Refining a minibinder against a Planctomycetaceae host attachment protein

The target is the host attachment protein from Planctomycetaceae bacterium.

Target sequence: MTFKHEAVRPSTTWILVADRARAKLFAGEWPELSDFHEIEDFAHPEGGAHQRDVESDRPGLFRTSNGGGSAASDLTDFVHRTATEFARELVDRLQHGKDTNAYGRLVIIAPAMLLGVLRDELPAPLTKLLVADLDKDLTHQNNESIQAHVRDLLALPSGQT

Starting minibinder: SKEERREELEKRLFELLAYHLAEVDEMEHAESKGDQETYEHEKAKVKEYDEQIAIVKEELAAL

In silico complex, binder last:
């Protein structure tokens, strides 16, 4: 059930940290990102394609002797399509959180290509919540390191002496 | 069958080549920004894809 009336922007900030294979969603309280914690993990089946139904993926990809320009463009198209599929899943989750008033600000951290795809997939209402982004893959880092990067990105010095 | 195995291996090779290409691009982007940590992370991914690609190519050649 979606709230039809919102009185105040939530102080909760969501931080999406993603790469092509996975993502992590964190929450923290604006502006200091206090109570920083992970709320959800996402996995993208990057390697699962070899387990696909053979009939749905009949290959013609390697019939060229060299994998010339057309083969390279096929690879690039595949990467973009799979990134778009993952981005849509992530955006759907972010939209649900907005609809339930779970957060009031959004940060997105992802490698350059995925970040571009995510920004393209974000509808205007979510784009308005986006207070920062960073083109970097932080999915391999622990939560303390991720928090430190996010605080630095938002210029949140705790010891401004 | 051998033909089914070849098709499976060719599909897997295509996917590995695609991800290898993407990681090389990310690795070079990180280097251009001076992001050494990301560069080393992506470099390791590229190496892993290189190894997997070599294995698949070897299996294809053995058919």
């Amino acid at each position: 059930m979606t709230f039809k009336h919102e009185a105040v922007r939530p102080s909760t900030t969501w931080i999406l940290v993603a790469d092509r294979a996975r993502a992590k969603l964190f929450a923290g309280e604006w502006p200091e990102l206090s109570d920083f914690h992970e709320i959800e993990d996402f996995a993208h089946p990057e390697g699962g394609a070899h387990q696909r139904d053979v009939e749905s993926d009949r290959p013609g990809l390697f019939r060229t002797s060299n994998g010339g320009g057309s083969a390279a463009s096929d690879l690039t198209d595949f990467v973009h399509r799979t990134a778009t599929e993952f981005a849509r899943e992530l955006v759907d989750r972010l939209q649900h959180g907005k609809d339930t008033n779970a957060y009031g600000r959004l940060v997105i951290i992802a490698p350059a290509m995925l970040l571009g795809v995510l920004r393209d997939e974000l509808p205007a209402p979510l784009t308005k919540l986006l207070v920062a982004d960073l083109d970097k893959d932080l999915t391999h880092q622990n939560n303390e390191s991720i928090q430190a990067h996010v605080r630095d990105l938002l210029a949140l010095p705790s010891g401004q002496t | 069958s051998k033909e089914e195995r070849r098709e499976e291996l060719e599909k897997r090779l295509f996917e590995l080549l695609a991800y290898h290409l993407a990681e090389v691009d990310e690795m070079e982007h990180a280097e251009s920004k001076g992001d050494q940590e990301t560069y080393e992370h992506e470099k390791a991914k590229v190496k892993e894809y290189d190894e997997q690609i070599a294995i698949v190519k070897e299996e294809l050649a053995a058919l």

Every structure and every judgment about binding here comes from computation, not from experiment.

Step 1 makes L13V+A18L in the binder's first helix, where Leu13 rests on the target's Phe62 and Ala18 sits against its Leu75 and Phe78. The modelled interface deteriorates sharply relative to the starting design. The binder can no longer be placed reliably, perhaps because leucine crowds a spot that fits a methyl group, though shortening residue 13 may also matter.

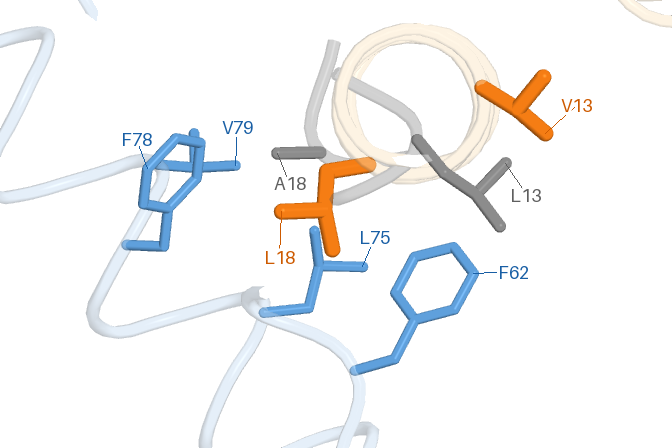
A18L and L13V with target Phe62, Leu75, Phe78 and Val79, showing old side chains in gray, new ones in orange and target residues in blue. Dashes in these pictures mark polar contacts in a single prediction; the discussion ignores those that don't recur across predictions.

Step 2 tries E15M+A22K on the same helix, where Glu15 touches target Phe78 and Ala22 touches target Val79. The result is a much poorer modelled interface, with no dependable pose. A plausible reason is that lysine brings a positive charge to a hydrophobic patch near target Arg20.

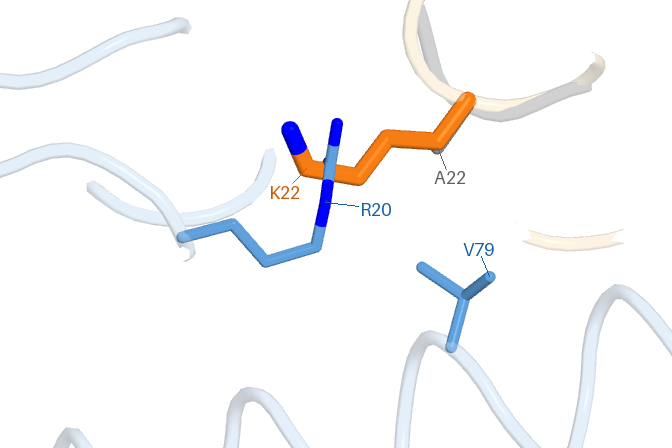
A22K laid onto the earlier design's pose, with target Arg20 and Val79.

Step 3 is R12K+Y19F. Binder Arg12 only grazes target His50, while Tyr19 lies against target Arg20, Glu46 and Phe78 and hydrogen-bonds to the Glu46 backbone. The modelled interface improves, and both substitutions carry forward. Lys12 has no lasting contact, and Phe19 keeps tyrosine's packing partners in a shifted pose. The ring appears to matter more than its hydroxyl, but the gain cannot be assigned to either substitution.

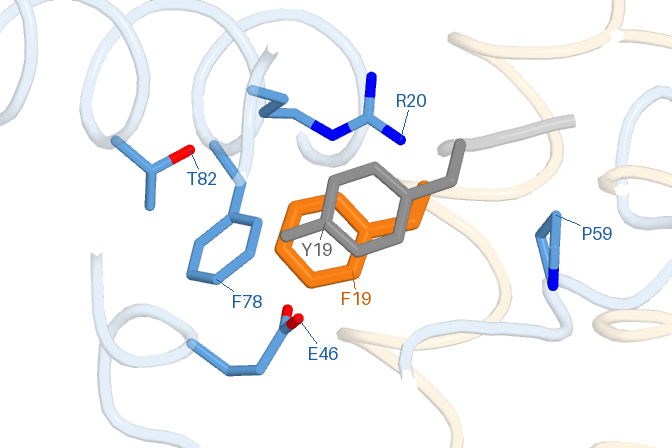
Y19F among target Arg20, Glu46, Pro59, Phe78 and Thr82.

Step 4, A18E+Q52L, changes the alanine facing target Leu75 and Phe78, plus a second-helix glutamine with no stable contact. Against the best design so far, the modelled interface deteriorates badly. No credible pose emerges, possibly because burying a carboxylate between hydrophobic side chains is costly.

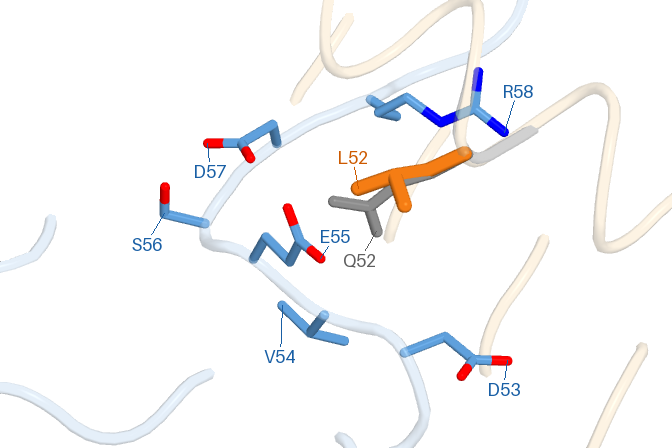
Q52L laid onto the earlier design's pose, with target residues Asp53 through Arg58.

Step 5 brings in D35G+A54V. Asp35, in the loop between the binder's helices, forms a salt bridge with target Lys136, whereas Ala54 has no regular partner. The modelled interface deteriorates. Neither new residue engages the target, the pose moves, and binder Thr38 loses its hydrogen bond to Lys136. Removing the charge and loosening the loop could both contribute.

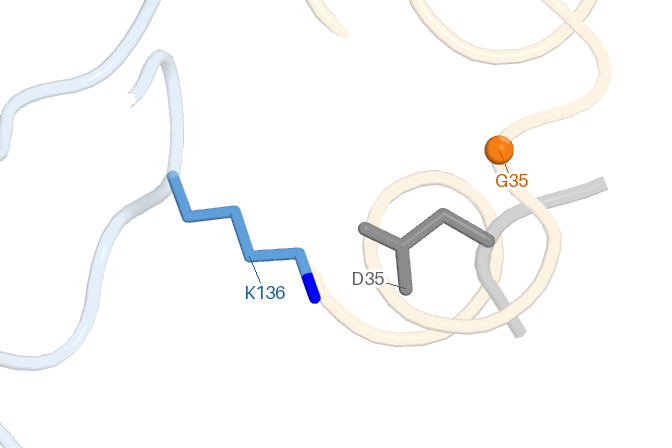
D35G beside target Lys136.

Step 6 replaces two glutamates through E15V+E42H. Glu15 leans on target Phe78, and Glu42, on the second helix, sits near the negative charge of target Asp137. Here the modelled interface improves, making this the best design so far. In a shifted pose, Val15 still meets Phe78 and His42 brushes target Pro111, although binder Glu37 loses a hydrogen bond to target Gln141. A nonpolar partner for the aromatic ring and relief of charge repulsion are both reasonable explanations.

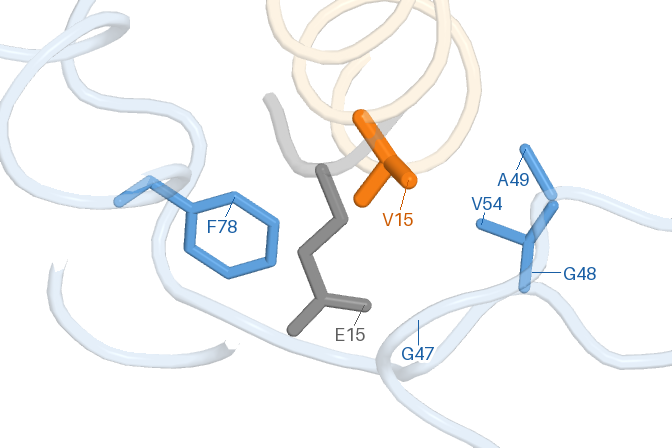
E15V with target Gly47, Gly48, Ala49, Val54 and Phe78.

In step 7, L16I+A18V, binder Leu16 has no consistent contact and Ala18 is again tucked against target Leu75 and Phe78. A large deterioration of the modelled interface follows, and the pose becomes uncertain. Leucine, glutamate and valine at 18 have now all accompanied this result, which suggests very little room there, although none was tested alone.

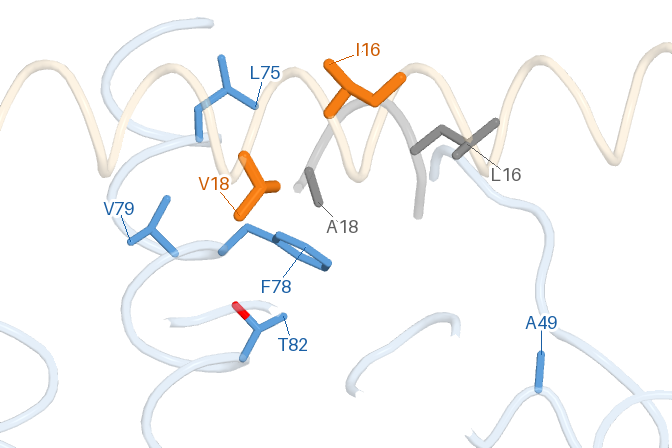
A18V and L16I with target Ala49, Leu75, Phe78, Val79 and Thr82.

Step 8 applies T38N+I55E to the second helix. Thr38 hydrogen-bonds to target Lys136, and Ile55 makes no sustained contact. The modelled interface improves, so both substitutions join the best design so far. Asn38 lies against Lys136 and hydrogen-bonds to the backbone of target Asp137, while Glu55 stays uninvolved. Binder Lys33 and Asp35 gain packing against target Asp135 and Lys136 respectively, and Glu37 regains its bond to target Gln141. A closer fit around the binder's loop probably helps, though an indirect effect of Glu55 remains possible.

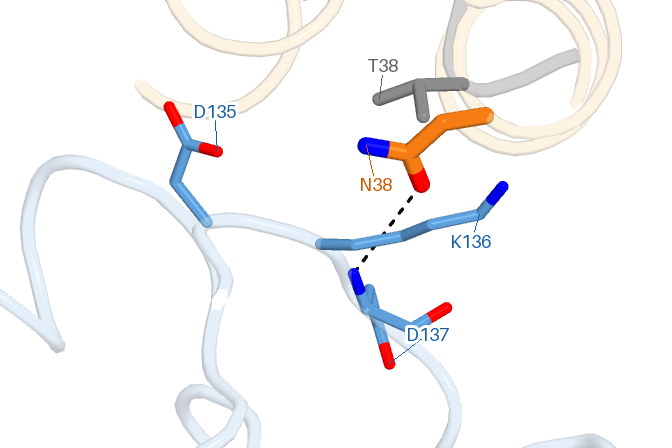
T38N next to target Asp135, Lys136 and Asp137.

Step 9 tests V15E+F19M. Both old residues touch target Phe78, and Phe19 also meets target Arg20 and Glu46. The modelled interface deteriorates greatly. Glu15 still reaches Phe78, and Met19 keeps Arg20 and Phe78 but loses Glu46. Likely costs are a charge beside Phe78 and the exchange of a flat ring for a flexible chain.

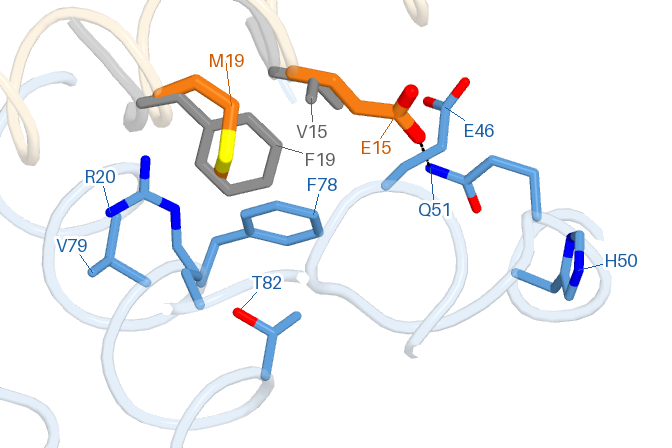
F19M and V15E with target residues including Arg20, Glu46, His50 and Phe78.

Step 10 is K11R+E26I, both in the first helix. Lys11 rests on target Phe62, while Glu26 fits against target Pro111 and Ala112 and hydrogen-bonds to the backbone of Ala112 and Met113. The modelled interface comes out far worse. Arg11 has no stable partner, Ile26 retains only Pro111, and several packing contacts elsewhere disappear, although binder Leu21 and His41 gain contacts. Isoleucine's side chain cannot accept hydrogen bonds, which may explain much of the loss.

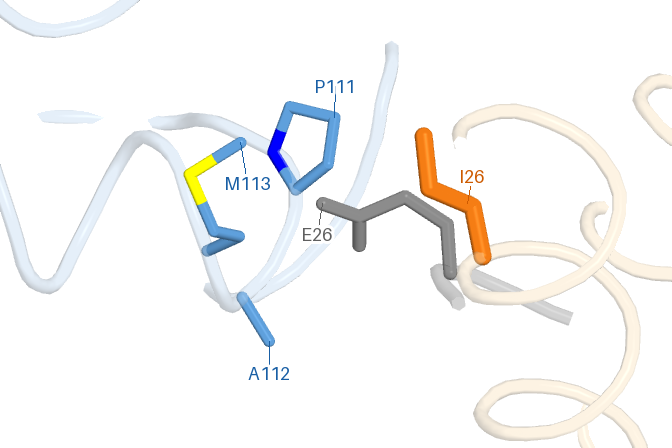
E26I with target Pro111, Ala112 and Met113.

Step 11, K11F+H29K, changes the lysine on target Phe62 along with His29, which touches target Ala112 and hydrogen-bonds to target Asp135. There is a steep deterioration in the modelled interface. Phe11 moves to target Val54, and Lys29 merely skims Ala112 and Met113. Binder Lys45 gains a salt bridge to target Asp137, but loop packing is lost and binder Glu26 ends up near the like charge of Asp135. Histidine may help organize this polar cluster.

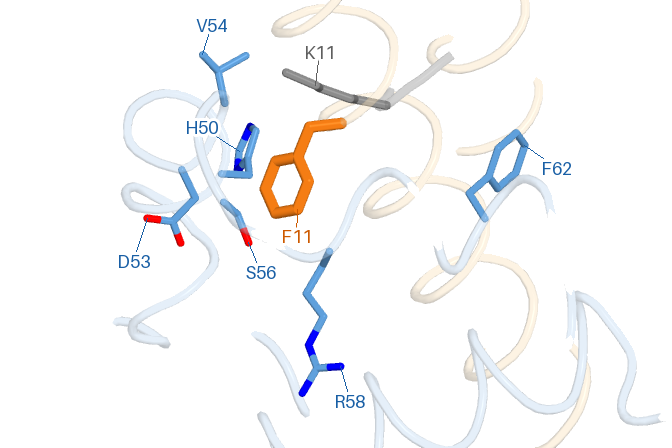
K11F with target residues including Val54, Arg58 and Phe62.

Step 12 makes E23I+D35N. Binder Glu23 forms a salt bridge with target Arg20, and Asp35 both packs and pairs with target Lys136. The modelled interface deteriorates severely, leaving no trustworthy pose. Neutralizing the partners of two positive target residues at once is a likely cause.

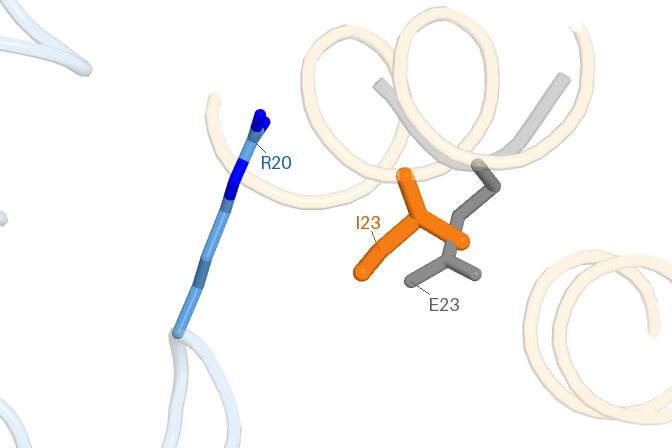
E23I beside target Arg20.

Step 13 tries F19Y+N38S. Phe19 contacts target Arg20, Glu46 and Phe78, and Asn38 contacts target Lys136 and the Asp137 backbone. The modelled interface is essentially unchanged, and the pair is not adopted. Tyr19 restores the bond to the Glu46 backbone, Ser38 hydrogen-bonds to Lys136, and the binder's loop trades some packing for a bond from Lys33 to the target Asp135 backbone. Either both substitutions are tolerated or their effects cancel.

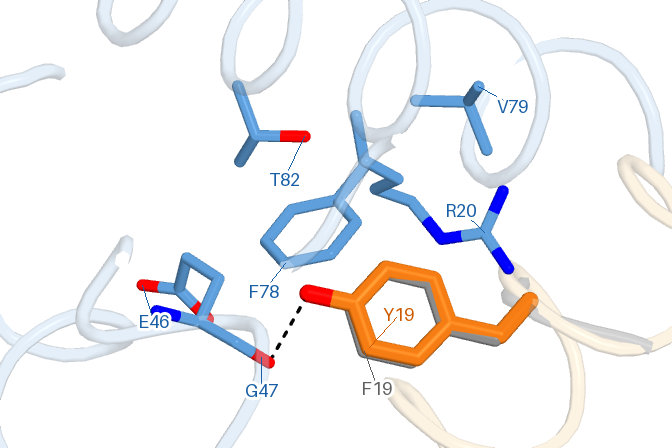
F19Y with target residues including Arg20, Glu46 and Phe78.

With step 14, A22Q+N38Y, the residues changed are the alanine on target Val79 and the asparagine on target Lys136 and Asp137. The modelled interface deteriorates by a wide margin. Gln22 reaches target Arg20 as well as Val79. Tyr38 stays on Lys136 without the backbone bond, binder Glu37 loses its salt bridge to Lys136, and loop packing thins. The bulky ring may disrupt that network, and glutamine may be too polar for Val79.

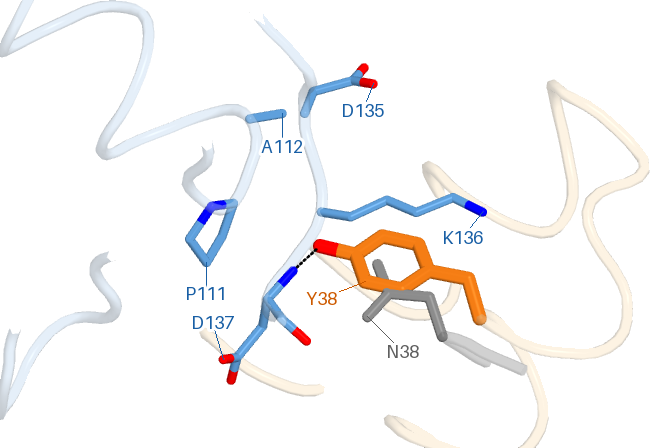
N38Y with target Pro111, Ala112, Asp135, Lys136 and Asp137.

Step 15, V15E+N38T, restores two starting residues in place of the valine on target Phe78 and the asparagine on target Lys136 and Asp137. The modelled interface suffers a large decline. Glu15 touches Phe78 and Thr38 bonds to Lys136, but the neighboring contacts gained in step 8 vanish. This supports the value of Val15, Asn38 or both.

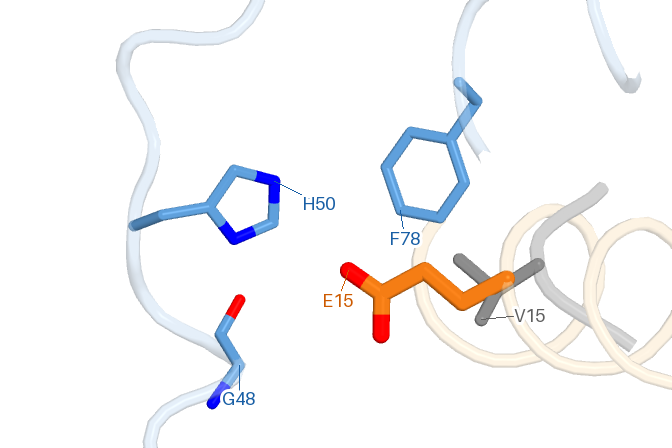
V15E with target Gly48, His50 and Phe78.

Step 16 introduces A22I+D35Q, where Ala22 meets target Val79 and Asp35 pairs with target Lys136. The modelled interface deteriorates heavily. Ile22 adds contact with target Met113, while Gln35 touches Lys136 and hydrogen-bonds to target Asp135 but cannot form the salt bridge. The missing charge may outweigh the new contacts, or branched isoleucine may fit awkwardly.

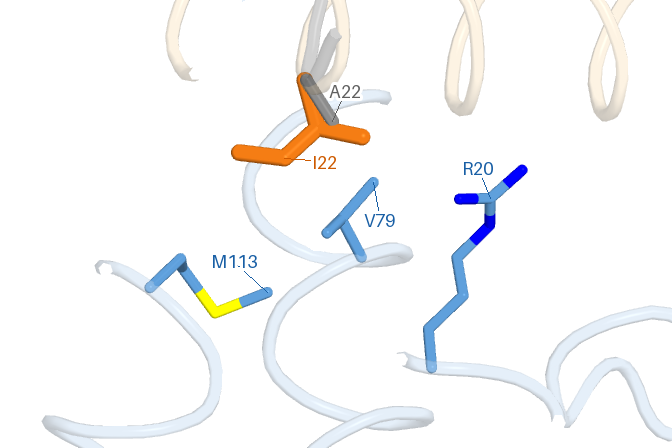
A22I with target Arg20, Val79 and Met113.

Step 17 is L21Y+E23N. Binder Leu21 lies on target Leu75, and Glu23 pairs with target Arg20. The modelled interface is much degraded, and no pose is convincing enough to read contacts from. Tyrosine could be too bulky beside Leu75, and asparagine offers Arg20 no opposite charge.

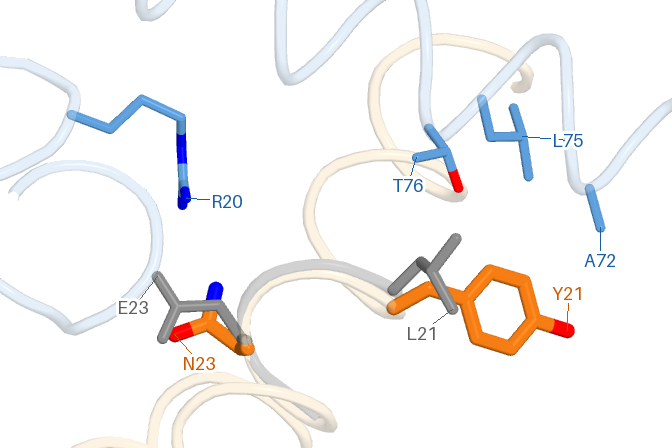
E23N and L21Y laid onto the earlier design's pose, with target Arg20, Ala72, Leu75 and Thr76.

Step 18 makes A22F+N38D, again changing the residues on target Val79 and on target Lys136 and Asp137. The modelled interface holds about level, and the best design so far stays in place. Phe22 spreads across target Arg20, Val79, Pro111 and Met113, Asp38 keeps asparagine's contacts, and binder Glu23 loses its salt bridge to Arg20. Extra packing may offset that loss. Size alone therefore seems not to explain the earlier results at position 22.

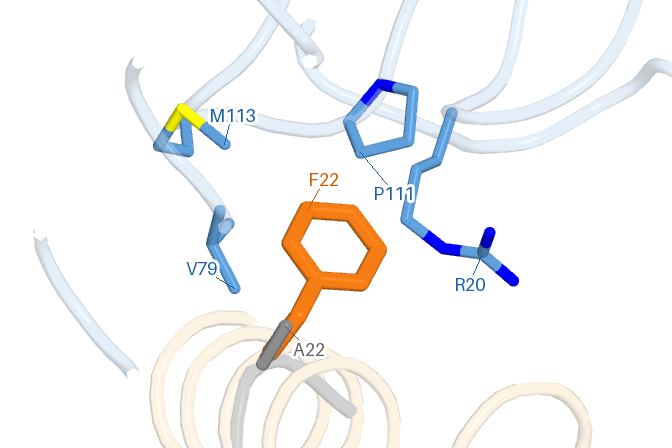
A22F with target Arg20, Val79, Pro111 and Met113.

The best design overall comes from step 8. It carries R12K+E15V+Y19F+T38N+E42H+I55E, and its confidently modelled interface is far better than that of the starting design.

Final sequence: SKEERREELEKKLFVLLAFHLAEVDEMEHAESKGDQENYEHHKAKVKEYDEQIAEVKEELAAL

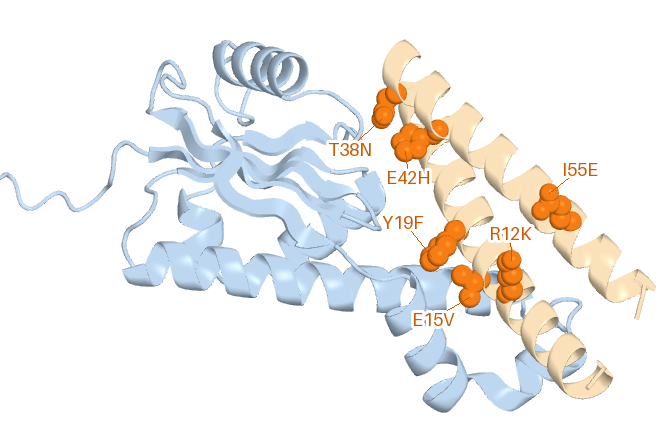
The whole final complex, with the target in pale blue, the binder in pale orange and side chains that differ from the start as orange spheres.

Since every step changes two residues, preferences at single positions are inferences. The predictions favor a hydrophobic face on the binder's first helix, with Phe14, Val15, Leu17, Ala18 and Leu21 covering target Phe62, Leu75 and Phe78, and Lys11 at the edge. They favor alanine at 18, valine over glutamate at 15, and an aromatic ring at 19. Position 22, facing target Val79, appears to accept alanine or phenylalanine, whereas designs with lysine, glutamine or isoleucine there fare poorly.

Beyond that patch, the predictions favor specific polar partners: binder Glu26 for the backbone of target Ala112 and Met113, His29 and Lys33 for target Asp135, and Asp35 and Glu37 for target Lys136. Position 38 suits a compact hydrogen-bonding residue such as asparagine, with aspartate and serine apparently tolerated. The changes they discourage are enlarging Ala18, putting an acid at 42 beside target Asp137, removing the carboxylates at 26 or 35, and taking Glu23 away from target Arg20 without supplying other contacts.